A nanobody against an RND transporter, one variant at a time

The target, an RND transporter from Burkholderiales, or possibly one domain of it: MGNMESGEMGKMDHGAMGQQSSSMIPGEVKKIQKDTGKITLKHGPMKDLNMPAMTMVFRVKDPAMLSNIKVGDQVNFMAEKANGALVVTAIEVAK

The starting binder, a nanobody of 113 residues: EVQLVESGGGVVQPGGSLRLSCVASRIDIGGYIMAWYRQTPGNQRDWLATIFLDGDTLYADSVKGRFTVSRDNAKNTVYLQMNSLRPEDTALYYCRDGDGLYWGQGTLVTVSS

This is the structural model for those sequences.
């Protein structure tokens, strides 16, 4: 049985940034660096960003997103490319 | 206990400008990302801008091109320059460090004709 994820959080009203994921991506939190605003995710494929499933370091757009997340958590997240970096734009702990 | 104190809010006409300040204590902001938020009555806080350790910046679409975040690590202060202000920018404004568990009192910005 597949799990269906709920809709997007933190929707973008305009396509000003260019590339972003169109849906939540599953991932596992491998590392959190709150002071520098980074999170390492072992994530599923991100077609809209031309990325296979892999483990990567992301910047976090809104640092408050990290408040309820711990290493080892299964998450669903959205990401975009901005300023030459991968940026998490929404993240939530998976049920 | 880390403390962040926002100031520089006030009443301004549409199209006007304000510069907000956020003075930090018991934290060296040079080691942390810093961010600005705002809150309107009856709503949750909205993220506006983040400045990273390398000086790179990210903005919410609603303020991109109008607001500029900057920092002066020697003064332990983060700034938000707000230009082309609109009535919908009326809100209580807050800053926060990346590790922050704690919201200050904020500084009130009122944009009215």
């Amino acid at each position: 049985m597949g799990n269906m994820e709920s809709g997007e959080m933190g929707k973008m009203d305009h396509g000003a940034m260019g590339q972003q994921s169109s849906s939540m991506i599953p991932g596992e939190v491998k590392k959190i660096q709150k002071d520098t605003g980074k999170i390492t995710l072992k994530h599923g494929p991100m077609k809209d960003l031309n990325m296979p499933a892999m483990t990567m370091v992301f910047r976090v757009k809104d640092p408050a997103m990290l408040s309820n997340i711990k290493v080892g958590d299964q998450v669903n997240f959205m990401a975009e490319k901005a300023n030459g970096a991968l940026v998490v734009t929404a993240i939530e702990v998976a049920k | 206990e880390v403390q962040l104190v926002e100031s520089g809010g006030g009443v301004v006409q549409p199209g006007g400008s304000l510069r907000l300040s956020c003075v930090a204590s018991r934290i060296d902001i040079g080691g942390y990302i810093m961010a600005w938020y705002r809150q309107t009555p009856g709503n949750q806080r909205d993220w506006l801008a983040t400045i990273f350790l390398d000086g790179d910046t990210l903005y919410a679409d609603s303020v991109k091109g109008r607001f500029t975040v900057s920092r002066d690590n020697a003064k332990n202060t983060v700034y938000l320059q707000m230009n082309s202000l609109r009535p919908e920018d009326t809100a209580l404004y807050y800053c926060r460090d990346g590790d922050g568990l704690y919201w200050g009192q904020g500084t009130l910005v009122t944009v009215s004709s």

Residues are numbered sequentially along each chain, not by an antibody scheme. The site includes the target's helical residues K34 to T36, P63, A64 and S67, strand residues G37, R59, V60, A82 and V87, and loop residues K61, D62 and N83. The binder's CDR1 and CDR3 meet the region around target D35, its framework lies against K61 to A64, and its CDR2 reaches R59 and N83. All structures and effects on binding here are computer predictions, not measurements.

The first variant replaces Y with L at position 32 and D with T at position 56, and is predicted to weaken binding greatly. In the starting design, binder Y32 in CDR1 rests against target D35, while D56 in CDR2 forms a salt bridge with target R59 and hydrogen-bonds to N83. Leucine removes the ring and threonine the charge. The variant has no reliable placement on the target, so its contacts are unknown, and either replacement could be responsible.

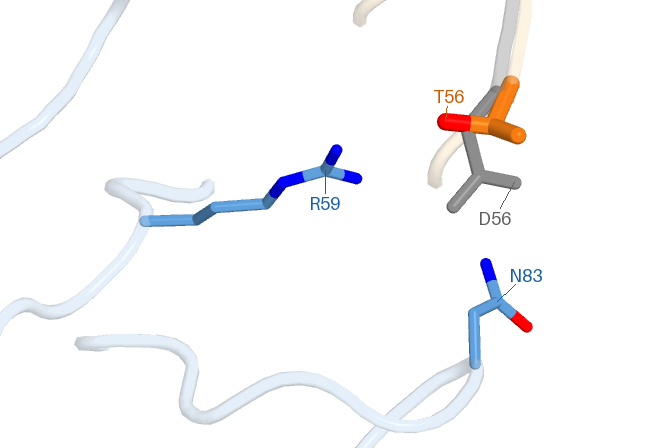
D to T at position 56, overlaid on the earlier pose near R59 and N83, with the old side chain gray, the new one orange and target residues blue. Here and below, any dashes link polar atoms that lie close in one sampled model; a bond that most other predictions lack is treated as absent in the text.

G to L at position 98, placed in the starting design, shifts predicted binding very unfavorably. This CDR3 glycine only grazes target K34 and P63. No dependable complex emerges with leucine; perhaps there is too little room, or the loop needs glycine's backbone freedom.

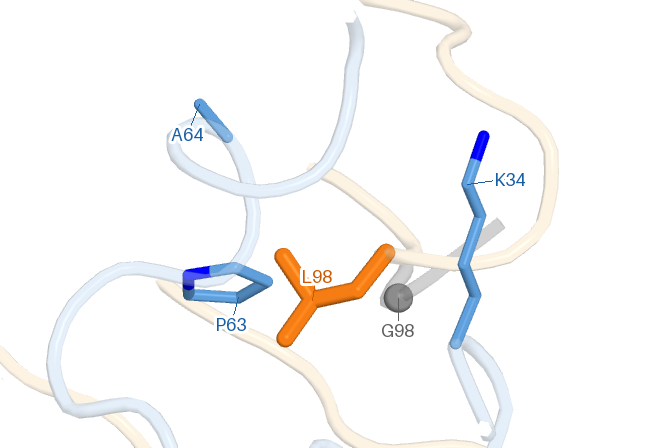
G to L at position 98, overlaid on the earlier pose near target K34, P63 and A64.

After D to K at position 56, modelled binding is sharply reduced. Lysine puts a positive charge where aspartate paired with target R59. The docking becomes uncertain, but trading a salt bridge for likely repulsion is a reasonable explanation.

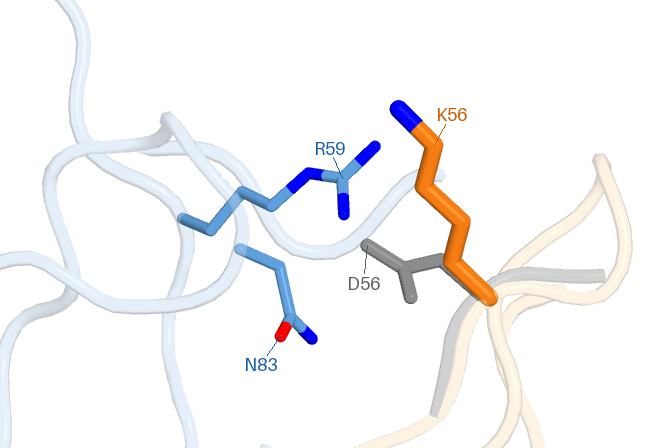
D to K at position 56, overlaid on the earlier pose near target R59 and N83.

Relative to the starting design, L to I at position 58 with G to D at position 98 makes the predicted interaction far weaker. Binder L58 in CDR2 lies against target K61 and V87. Isoleucine branches closer to the backbone, while aspartate adds bulk and charge near target K34 and P63. No trustworthy pose results, and the two effects cannot be separated.

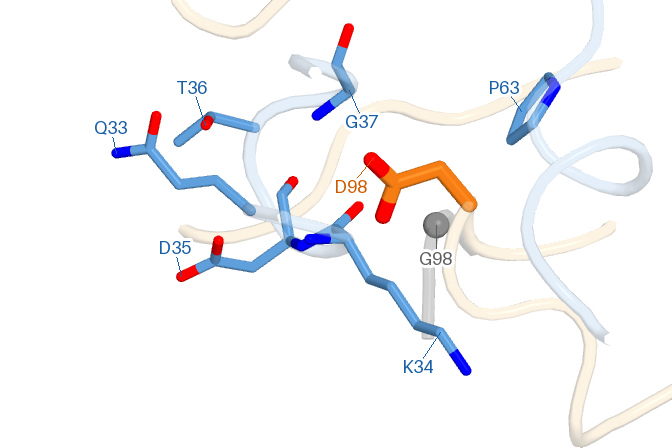
G to D at position 98, overlaid on the earlier pose near target K34, D35 and P63.

G to V at position 31 with D to S at position 56 appears to impair modelled binding severely. Binder G31 in CDR1 only brushes target D35, and valine would restrict the backbone there. Serine cannot form aspartate's salt bridge with target R59. Either could matter, as the variant finds no convincing fit.

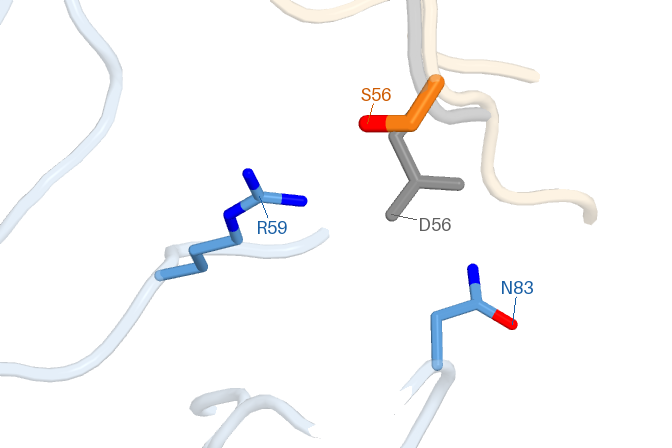
D to S at position 56, overlaid on the earlier pose near target R59 and N83.

With L to N at position 58, predicted affinity falls steeply. Asparagine is close to leucine in size but polar, which probably suits the hydrophobic target V87 poorly. That is an inference from the old contacts, since the new arrangement is unresolved.

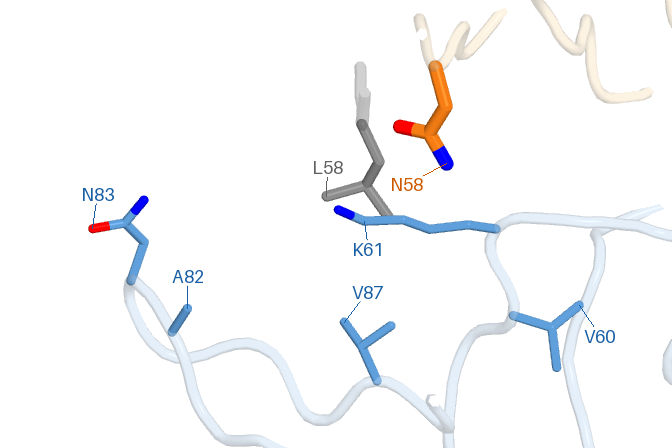
L to N at position 58, near target K61 and V87.

F to E at position 52 with D to E at position 56 is expected to weaken binding greatly. Both residues belong to CDR2 and meet target R59, one with a ring and the other with a salt bridge. Two glutamates might seem good partners for an arginine, yet no reliable complex forms. The lost ring, the longer acid at 56 or crowded negative charges could each contribute.

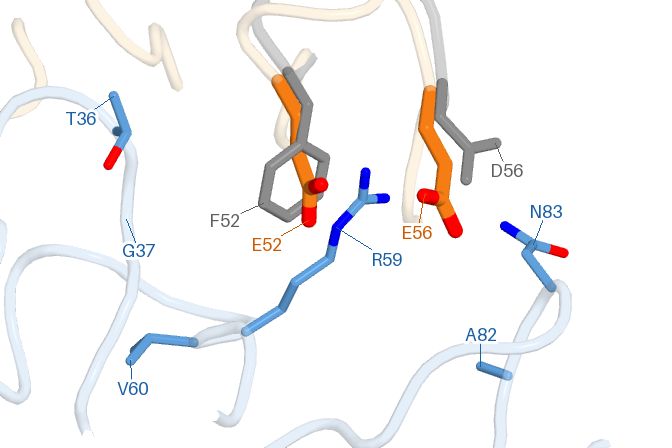
F to E at position 52 and D to E at position 56, overlaid on the earlier pose near target R59 and N83.

G to H at position 31 with D to N at position 99 shifts predicted binding favorably. Histidine, like the glycine before it, only skims target D35. Binder D99 in CDR3 packed against D35 and hydrogen-bonded to its backbone, whereas N99 makes just glancing contact with K34 and D35. The contacts therefore do not explain the gain. Removing a negative charge beside target D35 may help, but neither replacement is tested alone. Both are carried forward in what is now the best design so far.

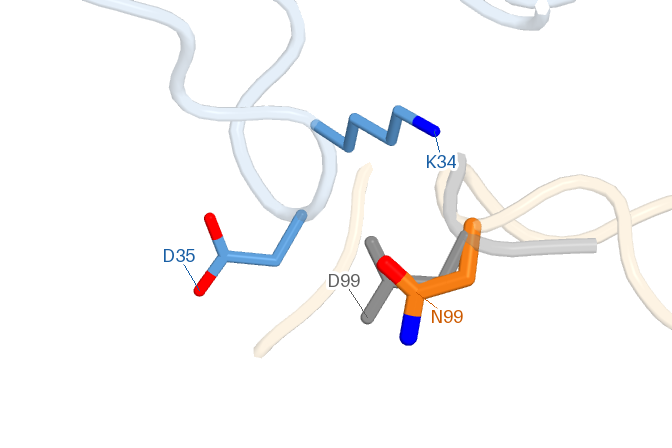
D to N at position 99, near target K34 and D35.

After F to L at position 52 and L to V at position 58, computed binding is far below that of the best design so far. Both positions stay hydrophobic, but the ring against target R59 goes and the side chain facing V87 shortens. The pose is uncertain. Hydrophobicity alone seems insufficient for at least one of these positions.

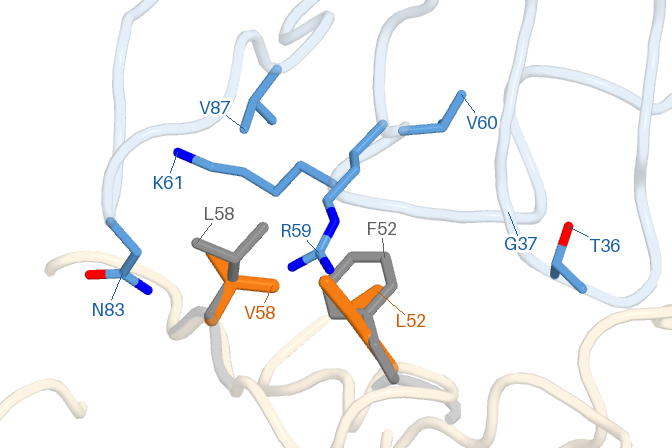
F to L at position 52 and L to V at position 58, overlaid on the earlier pose near target R59, K61 and V87.

Relative to the best design so far, F to Y at position 52 makes the predicted interaction stronger. Tyrosine keeps a ring against target R59 and adds a hydrogen bond to the backbone of V60. Binder L58 loses its contact with target K61, but the new bond, available through tyrosine's hydroxyl, plausibly outweighs that. Y52 joins H31 and N99 in the best design so far.

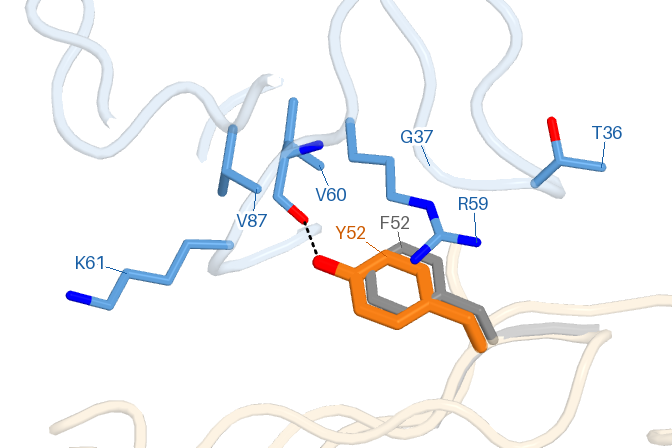
F to Y at position 52, near target R59 and V60.

Y to D at position 32 appears to impair modelled binding badly. Where a ring lay against target D35, a like charge now sits close to it, and the two probably repel. Elsewhere, binder R96 in CDR3 loses a hydrogen bond to target S67, while binder L58 regains contact with K61.

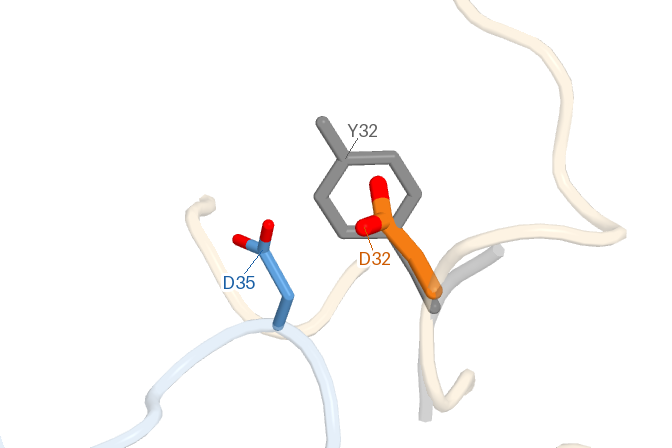
Y to D at position 32, near target D35.

With Y to D at position 52 and L to F at position 53, expected affinity drops a long way. Aspartate gives up the ring that rests on target R59 and is probably too short to reach the V60 backbone. Phenylalanine enlarges the CDR2 residue lying against target T36. With no credible docking, the loss cannot be assigned to either.

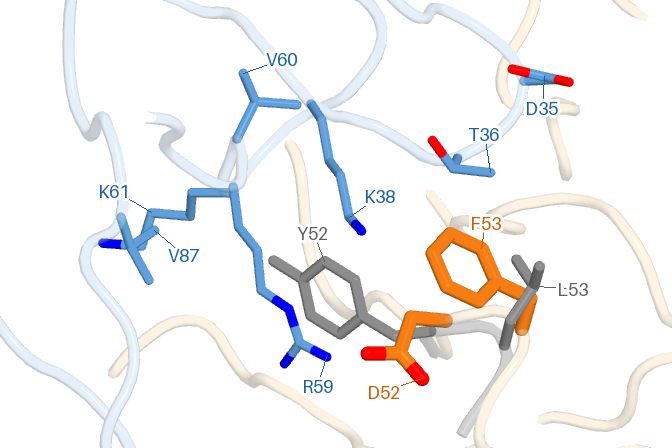
Y to D at position 52 and L to F at position 53, overlaid on the earlier pose near target T36, R59 and V60.

G to L at position 98, now made in the design carrying H31, Y52 and N99, is predicted to weaken binding greatly. Again the binder has no settled placement. The same result in two backgrounds suggests that glycine's slight contact with target K34 and P63 does not mean there is space to fill.

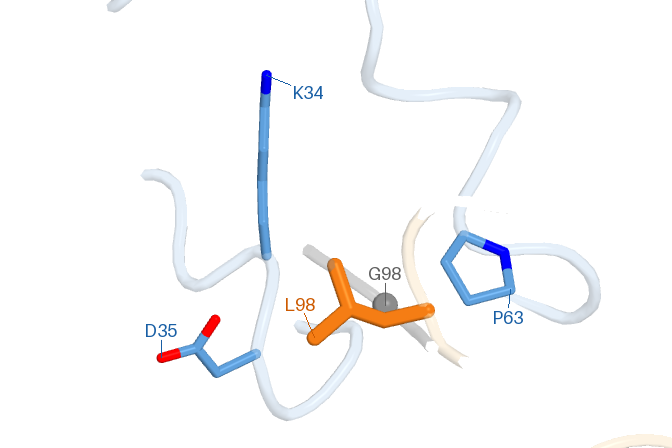
G to L at position 98, near target K34, D35 and P63.

D to Y at position 56, placed in the best design so far, shifts computed binding very unfavorably. Tyrosine packs against target R59 and N83 and hydrogen-bonds to the backbone of A82, but the salt bridge and the hydrogen bond to N83 are gone. Binder T57 also loses its backbone hydrogen bond to N83, and framework Y37 loses its contacts with target A64. The large ring seems to disturb the wider fit while giving up a useful charge.

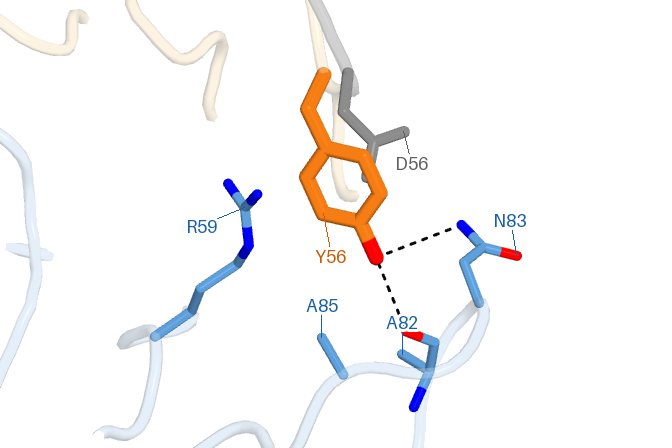
D to Y at position 56, near target R59, A82 and N83.

After A to Y at position 35, predicted binding is drastically reduced. This small CDR1 residue of the binder sits against target P63. Tyrosine yields no dependable pose, most likely because its ring cannot fit where a methyl group does.

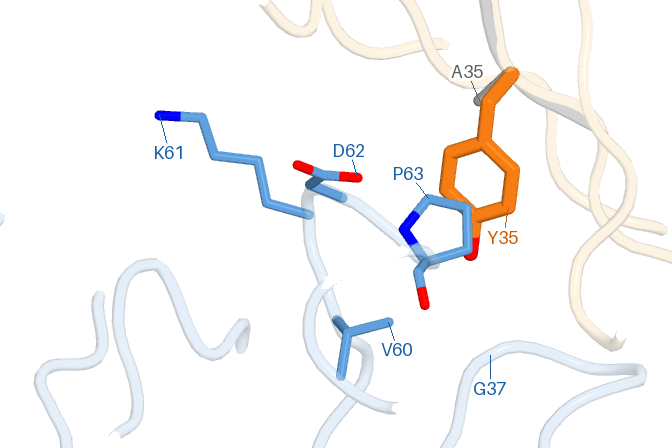
A to Y at position 35, overlaid on the earlier pose near target D62 and P63.

Relative to the best design so far, Y to R at position 52 makes the modelled interaction far weaker. Arginine replaces the ring that meets target R59 and V60 with a positive charge near R59 and K61. Repulsion and lost packing are plausible causes, though the uncertain pose cannot confirm them.

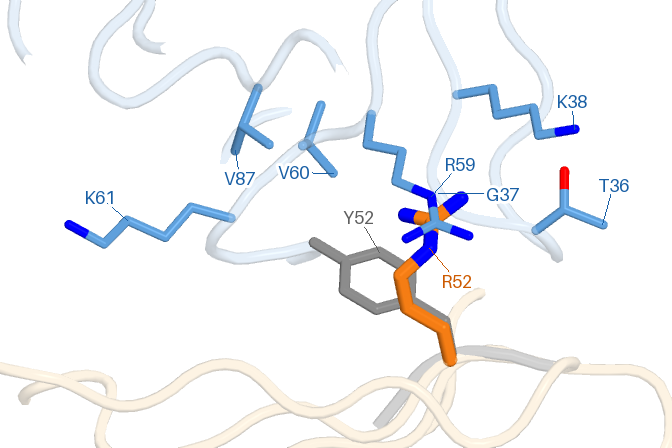
Y to R at position 52, overlaid on the earlier pose near target R59, V60 and K61.

The best design overall carries G to H at position 31, F to Y at position 52 and D to N at position 99: EVQLVESGGGVVQPGGSLRLSCVASRIDIGHYIMAWYRQTPGNQRDWLATIYLDGDTLYADSVKGRFTVSRDNAKNTVYLQMNSLRPEDTALYYCRDGNGLYWGQGTLVTVSS

It is predicted to bind far better than the starting design, with moderate confidence in the modelled interface.

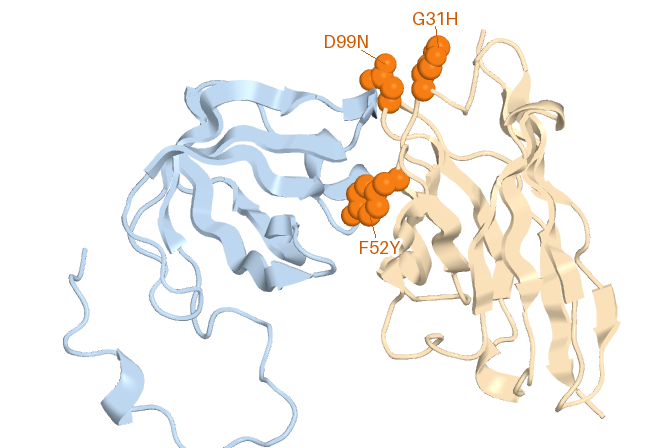
The final complex, with the target pale blue, the binder pale orange and side chains that differ from the start as orange spheres.

For this target, the predictions favor a CDR2 that meets R59 with both a ring and a short acid. That means tyrosine at binder position 52, which also reaches the target's V60 backbone, and aspartate at 56, which also bonds to N83. They favor keeping leucine at 58 against target V87, tyrosine at 32 against target D35, and the small A35 and G98 near target P63. Histidine at 31 and asparagine at 99 are supported only as a pair.

The modelled interface also rests on binder residues that were never varied. I33 pairs its backbone with that of target D35, Y37 bonds to D62 and A64, and W47 and T50 bond to the K61 backbone. D54 forms a salt bridge with R59, T57 bonds to N83, and R96 bonds to S67. The predictions argue against positive charge at binder positions 52 and 56, negative charge at 32, a polar residue at 58, and added bulk at 35, 56 or 98.